# Editing a nanobody against a Mycobacteriales oxygenase

The target is the ER-bound oxygenase mpaB/mpaB'/Rubber oxygenase catalytic domain-containing protein from Mycobacteriales.

Target sequence: MTVRAGSLLRRHLGDRRFLLTLPRAVGLQVLHPVIATALVEHAPYRLWLHKRRTVSQMIYLAHSGRTADSVIRFAHEHVKGVDDRGLRYHALHPEVFLFQHATYVETLMTAAEVYGPALTADDRELLYQQTCDWYRTYGVSDRDLPPTWSDFTDYFTEACATRLRRSPAADELRDQVLRPDEWIVRHLPDGAVRALQHPRAVELFDIPRRPADAATLRAVAATVRTGFALAPSRIRRVSQARLPQREISEGPPAPRADDPCPVR

Starting nanobody, numbered sequentially: QVQLQESGGGLVQPGGSLRLSCAASGSISSIDVMGWYRQAPGKQRELVAAITRRGRAAYADSVKGRFTISRDNAKNTVYLQMNSLKPEDTAVYYCTASPIYSPEAYWGQGTQVTVSS

Predicted starting complex, target first:
Amino acid sequence: MTVRAGSLLRRHLGDRRFLLTLPRAVGLQVLHPVIATALVEHAPYRLWLHKRRTVSQMIYLAHSGRTADSVIRFAHEHVKGVDDRGLRYHALHPEVFLFQHATYVETLMTAAEVYGPALTADDRELLYQQTCDWYRTYGVSDRDLPPTWSDFTDYFTEACATRLRRSPAADELRDQVLRPDEWIVRHLPDGAVRALQHPRAVELFDIPRRPADAATLRAVAATVRTGFALAPSRIRRVSQARLPQREISEGPPAPRADDPCPVR
Amino acid sequence: QVQLQESGGGLVQPGGSLRLSCAASGSISSIDVMGWYRQAPGKQRELVAAITRRGRAAYADSVKGRFTISRDNAKNTVYLQMNSLKPEDTAVYYCTASPIYSPEAYWGQGTQVTVSS
Repeated sequence: MTVRAGSLLRRHLGDRRFLLTLPRAVGLQVLHPVIATALVEHAPYRLWLHKRRTVSQMIYLAHSGRTADSVIRFAHEHVKGVDDRGLRYHALHPEVFLFQHATYVETLMTAAEVYGPALTADDRELLYQQTCDWYRTYGVSDRDLPPTWSDFTDYFTEACATRLRRSPAADELRDQVLRPDEWIVRHLPDGAVRALQHPRAVELFDIPRRPADAATLRAVAATVRTGFALAPSRIRRVSQARLPQREISEGPPAPRADDPCPVR
Repeated sequence: QVQLQESGGGLVQPGGSLRLSCAASGSISSIDVMGWYRQAPGKQRELVAAITRRGRAAYADSVKGRFTISRDNAKNTVYLQMNSLKPEDTAVYYCTASPIYSPEAYWGQGTQVTVSS
């Protein structure tokens, strides 16, 4: 099963507004003890360079019409170890892979809310169903995949409440989460990065809650909305194939045998 | 533009019970998740419980089995039934409400719960 051309998913996942919302997803991922431990022990790069490479590959694979299961399985079959509590982990464990996917699903929806255009309830359910089709292209078990947006809401609320903690690995990554140093996200003001964080990330990382941060995010959002409405950069990127195709074609090549896990 | 009003806090002996309420008003059409956080003196704010519009509840380990969260969507009110209270539960309890996919969450002013003899 592949992501369809012209779908809501392809439009939203390939949109730079999704990228500008990534600090939200990454904050939650780093608070998952397995994901955080795998990042610290297996990724050869600082967090945001690693995310630039892996998220670009994720977007490329979703747009290419290829199934990702063999690429993901090959890159991840050796990413295993023991976490800070002595528990064994594996990057392809369905619970771990589903949670990482879920953070991107929730971030897609947040990007529309923050930067527009807002999704209707029908479009939100359609986009959600397309993210389920996308998840199935990875070849990981879909037994626990929430079947509707409402079921996803229940799953994600419970997962964020019960599966996150501030592990030693998360502590190593905290400052990198809050101060991106690579990719388009490095241009976000620190206050906007803090304001994007999920409430559980705010709690677990002890992120200061400042009224100025919310105002900063609103100002960034207004700028982004104006820029997308006035400049046909989406048209220029498509007609020149440089901006959208640069993101796809400049993403990392398919993982090589010696590359560590391209965590989604 | 959402206002949250907590009530039901107070002083209770160890082993006792309290029920907190939090009513939401204002622009409430987009609220998906309501819940409770607490903050003890000198400690960071921590999640106690959360509940979705459909009634799916999640609890922090420290309160599981003792606290029950519930929600009345017609009244836009969330409740926290706290049983078998311990001195460690002493904190200011904050109501929260948010859409699941928005960075903007709303918070109440807090209500004090004190568990002591």

All structures and binding changes here are computed, not observed in experiments.

## Mutant 1

Binder Val33 (CDR1) rests against target Thr157, while Arg56 (CDR2) touches target Asp154 and salt-bridges Glu158. Do Val33 to Gly and Arg56 to Asn improve on the template, our best design so far?

Prediction: No, a large step backward. No reliable pose emerges, perhaps because both packing and charge pairing are removed.

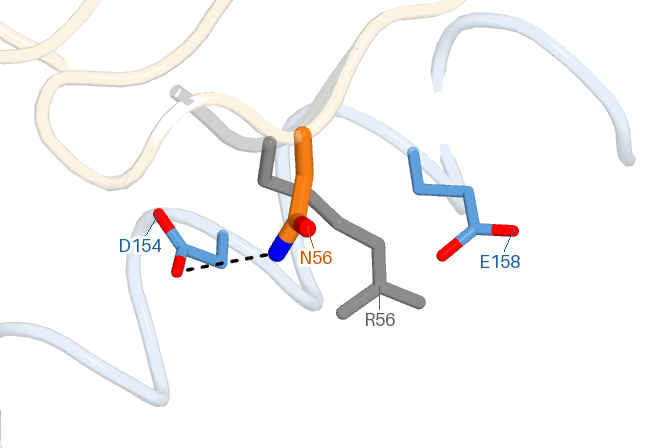
Arg56 to Asn near target Asp154 and Glu158, with the old side chain gray, the new orange and target residues blue. In every panel, a dashed line is a polar contact in that particular model; only those that persist from model to model count as bonds in the text.

## Mutant 2

In CDR2, Thr52 hydrogen-bonds to target Asp154 and touches Thr153 and Thr157; binder Ala57 makes no steady contact. Up, down or flat: binding after Thr52 to Ser and Ala57 to Thr?

Prediction: Sharply down. The complex becomes uncertain. Serine keeps a hydroxyl, so the earlier contacts offer little explanation.

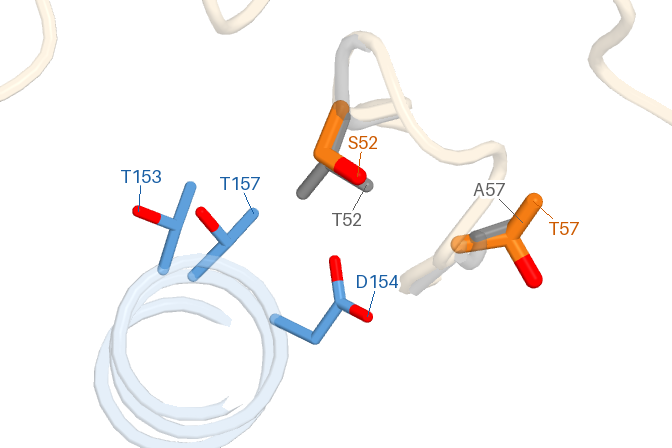
Thr52 to Ser and Ala57 to Thr, overlaid on the template's pose near target Asp154 and Thr157.

## Mutant 3

Binder Thr52 and Arg56 engage target Asp154 and Glu158. Do Thr52 to Val and Arg56 to Trp impair binding?

Prediction: Yes, severely. No convincing pose remains. Valine lacks the hydroxyl and tryptophan the positive charge, so both probably suit this acidic patch poorly.

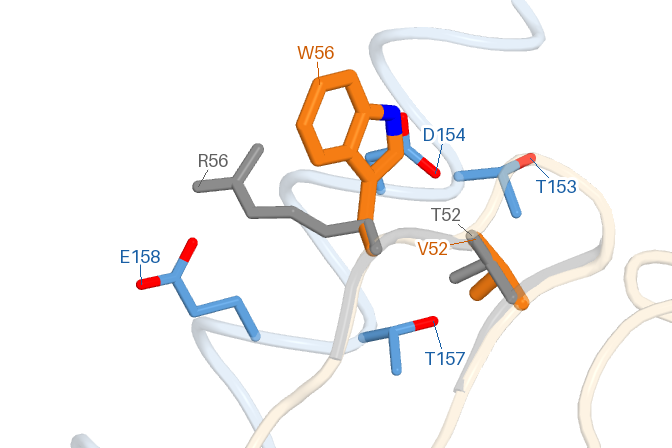
Thr52 to Val and Arg56 to Trp, overlaid on the template's pose near target Asp154 and Glu158.

## Mutant 4

Consider Ala58 to Gly, at a CDR2 residue lying against target Glu158. Does it raise, lower or preserve binding?

Prediction: Lowers it greatly. The binder's placement becomes unreliable. Glycine removes a methyl contact and may loosen the backbone.

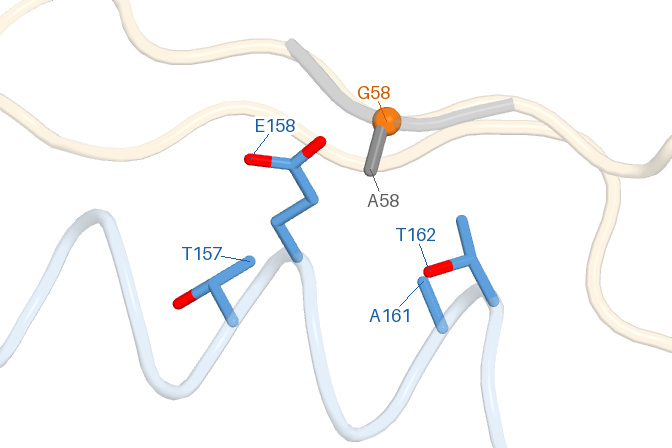
Ala58 to Gly, overlaid on the template's pose near target Glu158 and Ala161.

## Mutant 5

Pro103 in CDR3 nestles against target Val114, Leu196 and Leu217. Say we change Pro103 to Thr: gain, loss or no real change in binding?

Prediction: A large loss. Threonine keeps only the Leu217 contact. Binder Tyr101 also loses its backbone hydrogen bond to target Thr110, and binder Trp107 leaves target Arg209. Proline's ring probably both fills the hydrophobic patch and braces the loop.

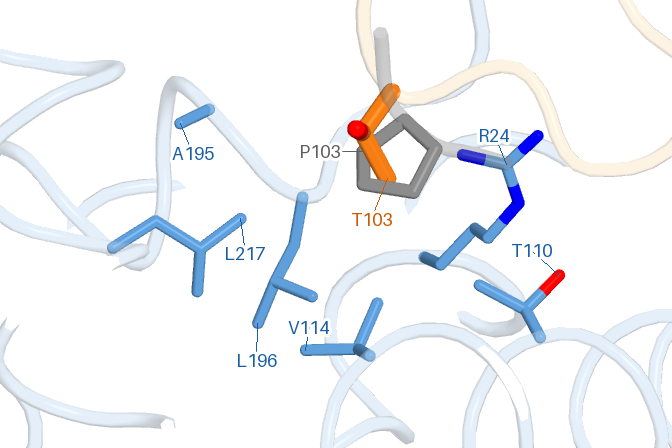
Pro103 to Thr near target Val114, Leu196 and Leu217.

## Mutant 6

Tyr101 in CDR3 touches target Met109, Thr110, Glu113, Arg124 and Trp149, hydrogen-bonding to Arg124 and, through its backbone, Thr110. Which way does Tyr101 to Gly shift affinity?

Prediction: Strongly upward. The ring's contacts vanish, but Gly101 makes a backbone hydrogen bond to target Glu106, and binder Ser102 gains one to target Thr110. A small, flexible residue may let the loop settle closer to this helix. This mutant becomes the template.

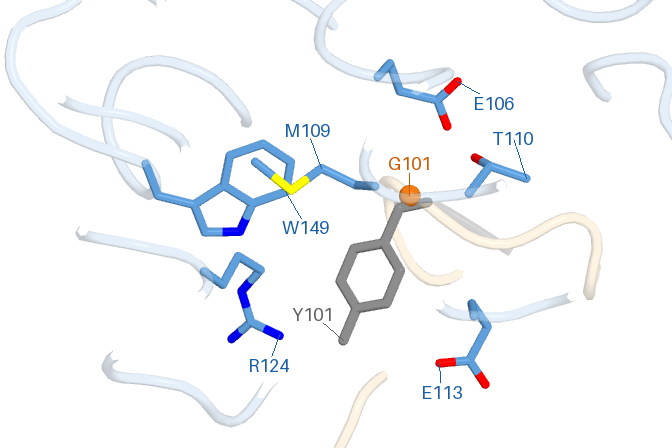
Tyr101 to Gly near target Glu106, Thr110, Arg124 and Trp149.

## Mutant 7

Binder Thr52 hydrogen-bonds to target Asp154; its CDR2 neighbor Arg54 salt-bridges target Asp151 and Asp154. Are Thr52 to Asn and Arg54 to His an improvement on the template?

Prediction: No, a large step backward. The binder docks differently: Asn52 hydrogen-bonds to the backbone of target Glu41 and Ala43, and His54 touches Glu41. Losing arginine's charge may release CDR2 from the aspartates, though neither edit is tested alone.

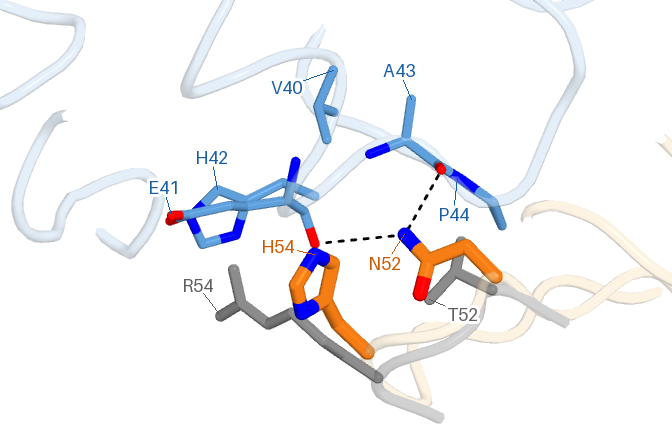
Thr52 to Asn and Arg54 to His near target Glu41, Ala43 and Pro44, with the template overlaid on the mutant's pose.

## Mutant 8

Tyr59 (CDR2) grazes target Thr162, while Ile100 (CDR3) packs against target Trp149, Thr153 and Phe156. Up, down or flat: binding after Tyr59 to Phe and Ile100 to Phe?

Prediction: Far down. Phe59 still only grazes, while Phe100 adds contacts with target Glu106 and Phe152. However, binder Val33 leaves target Thr157, Gly101's backbone bond switches from target Glu106 to Thr110, and Ser102 loses its bond to Thr110. The bulkier ring may displace the loop.

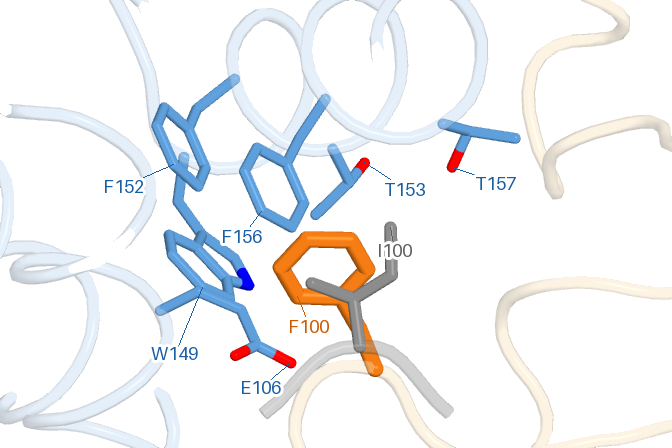
Ile100 to Phe near target Trp149, Phe152 and Phe156.

## Mutant 9

Binder Ile100 lies against the target's aromatic patch, and the Ser102 backbone hydrogen-bonds to target Arg24 and Thr110. Do Ile100 to Ala and Ser102 to Tyr impair binding?

Prediction: Yes, badly. No dependable complex is found. Alanine may leave a gap, and tyrosine may crowd the closely fitted loop.

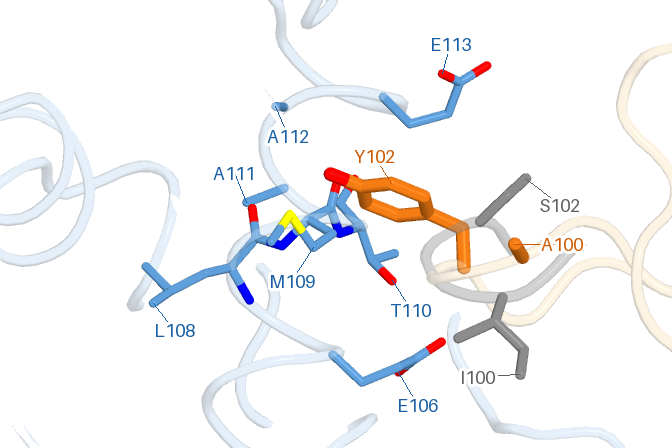
Ile100 to Ala and Ser102 to Tyr, overlaid on the template's pose near target Glu106, Thr110 and Glu113.

## Mutant 10

Consider Ala58 to Gly with Pro103 to Val, where the old residues touch target Glu158 and the Val114/Leu217 patch, respectively. Is binding raised, lowered or preserved?

Prediction: Greatly lowered. The pose is unresolved. Gly58 alone was already damaging in mutant 4, so this says little about valine.

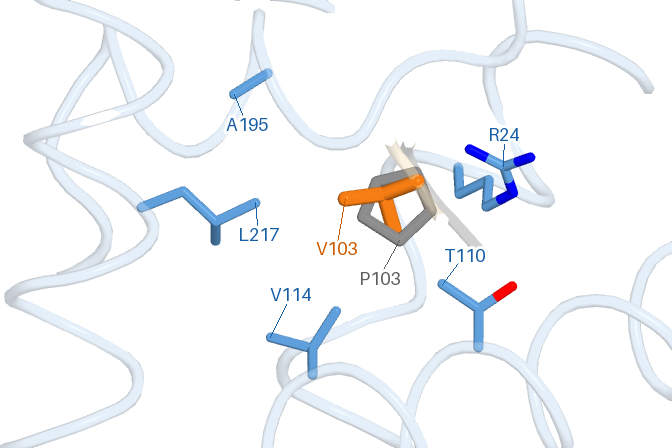
Pro103 to Val, overlaid on the template's pose near target Val114 and Leu217.

## Mutant 11

Binder Thr52 engages target Asp154 and Thr157, while Ser98 in CDR3 has no steady partner. Say we introduce Thr52 to Ser and Ser98 to Tyr: gain, loss or no real change?

Prediction: A gain in binding. Ser52 keeps threonine's contacts, and Tyr98 reaches target His198 and Pro199, plausibly good partners for an aromatic ring. Binder Arg54 also packs against target Asp154, and binder Ile100 against target Glu106. Both edits enter the template.

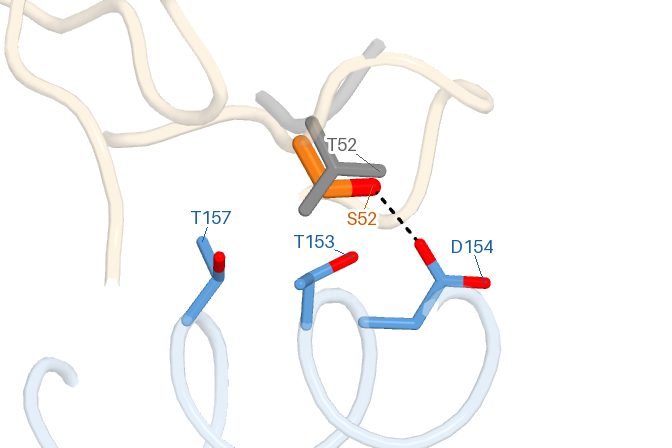
Thr52 to Ser near target Thr153, Asp154 and Thr157.

## Mutant 12

Ile51 in CDR2 only brushes target Thr157; binder Ser102 makes backbone bonds to target Arg24 and Thr110. Which way do Ile51 to Phe and Ser102 to Asn shift affinity?

Prediction: Steeply downward. No trustworthy pose results. Both side chains grow, and either could distort its loop.

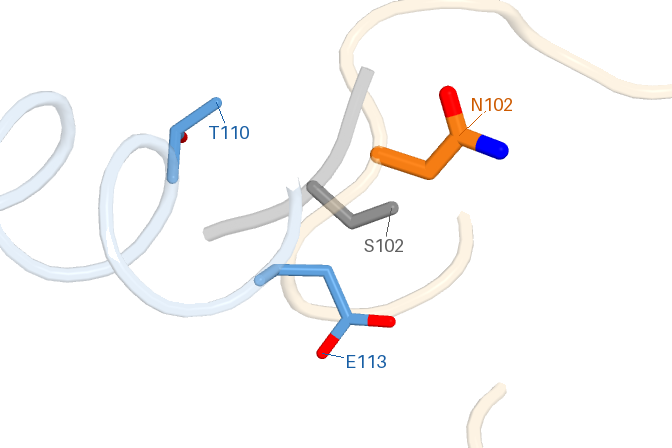
Ser102 to Asn, overlaid on the template's pose near target Thr110 and Glu113.

## Mutant 13

Binder Pro103 sits against target Val114 and Leu217. Would Pro103 to Asp improve on the template?

Prediction: No, a major step backward. The docking becomes uncertain. Aspartate gives up the rigid ring and probably puts a charge against hydrophobic side chains.

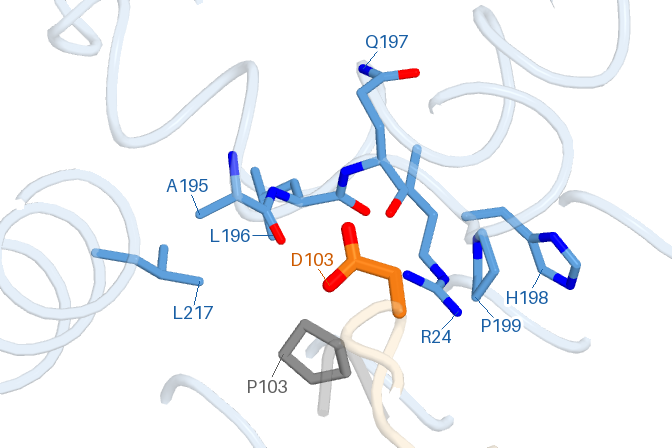
Pro103 to Asp, overlaid on the template's pose near target Leu196 and Leu217.

## Mutant 14

Binder Ser52 hydrogen-bonds to target Asp154. Up, down or flat: binding after Ser52 to Asp?

Prediction: Sharply down. No credible pose survives, likely because the two aspartates repel each other.

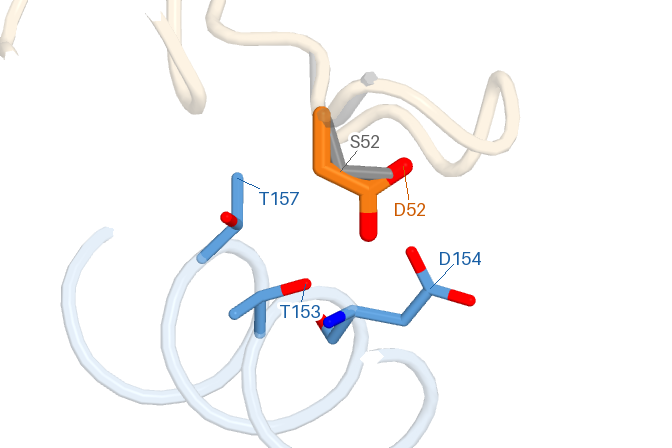
Ser52 to Asp, overlaid on the template's pose near target Asp154 and Thr157.

## Mutant 15

Binder Tyr98 touches target His198 and Pro199, and binder Ile100 meets target Glu106, Trp149, Thr153 and Phe156. Do Tyr98 to Trp and Ile100 to Thr impair binding?

Prediction: Yes, heavily. The binder cannot be placed reliably. Tryptophan may be too large, or threonine too small and polar for its aromatic neighbors.

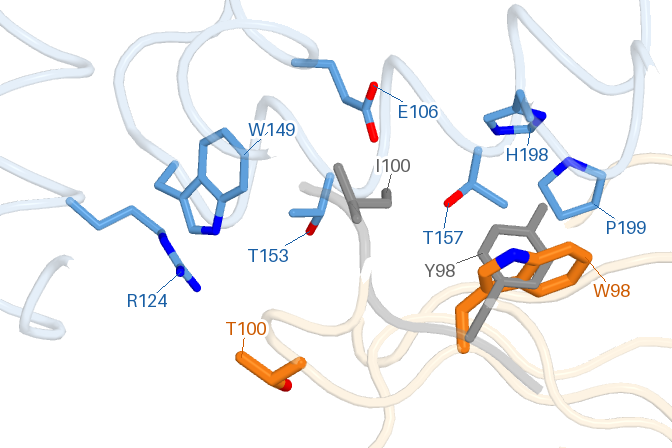
Tyr98 to Trp and Ile100 to Thr, overlaid on the template's pose near target Trp149, His198 and Pro199.

## Mutant 16

Consider Ser52 to Thr, restoring the binder's original residue beside target Asp154 and Thr157. Does it raise, lower or preserve binding?

Prediction: Roughly preserves it. Threonine makes the same contacts. Framework Gln44 gains a hydrogen bond to the backbone of target Glu203, while binder Arg54, Arg56 and Ile100 lose some packing. The template keeps Ser52.

Since either hydroxyl residue serves, Tyr98 probably drove mutant 11's gain. Thr57 may likewise explain mutant 2's loss, although that template differed.

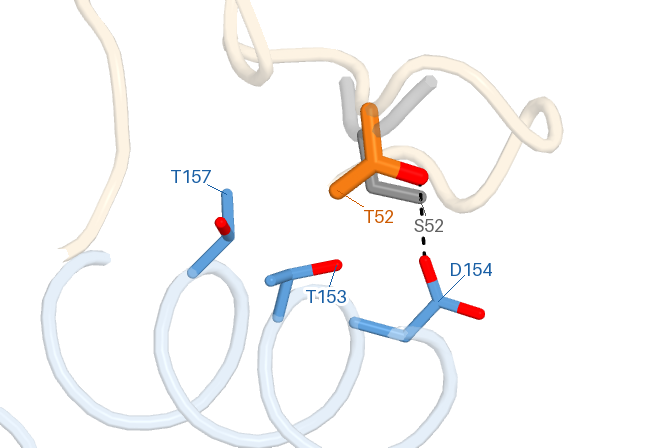
Ser52 to Thr near target Thr153, Asp154 and Thr157.

## What the predictions favor

Mutant 11 is the best design overall. It carries Thr52 to Ser, Ser98 to Tyr and Tyr101 to Gly, and is predicted to bind far better than the start, with a confidently modelled interface.

Final sequence: QVQLQESGGGLVQPGGSLRLSCAASGSISSIDVMGWYRQAPGKQRELVAAISRRGRAAYADSVKGRFTISRDNAKNTVYLQMNSLKPEDTAVYYCTAYPIGSPEAYWGQGTQVTVSS

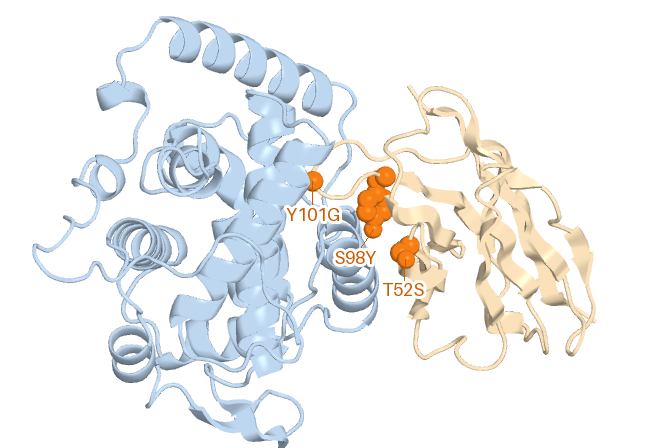
The final complex, with the target pale blue, the binder pale orange and side chains that differ from the start as orange spheres.

In CDR2, the predictions favor complementing the target's acidic helix of Asp151, Asp154 and Glu158: arginines at binder positions 54 and 56, serine or threonine at 52, and alanine at 58. Nearby, binder Val33 rests on target Thr157, while framework Tyr37 and Leu47 meet target Glu203, an arrangement left unedited.

In CDR3, they favor Tyr98 against target His198 and Pro199, Ile100 against target Trp149 and Phe156, and Pro103 against target Val114 and Leu217. Small Gly101 and Ser102 appear to let the backbone bond with target Glu106, Thr110 and Arg24.

They argue against aspartate at binder position 52, glycine at 58 and replacing Pro103. Removing the arginines, resizing Ile100 and enlarging Ser102 also look unfavorable, though these were tried only alongside other edits. Extra side-chain contact appears to be a poor trade when it disturbs the fit of the CDR3 backbone.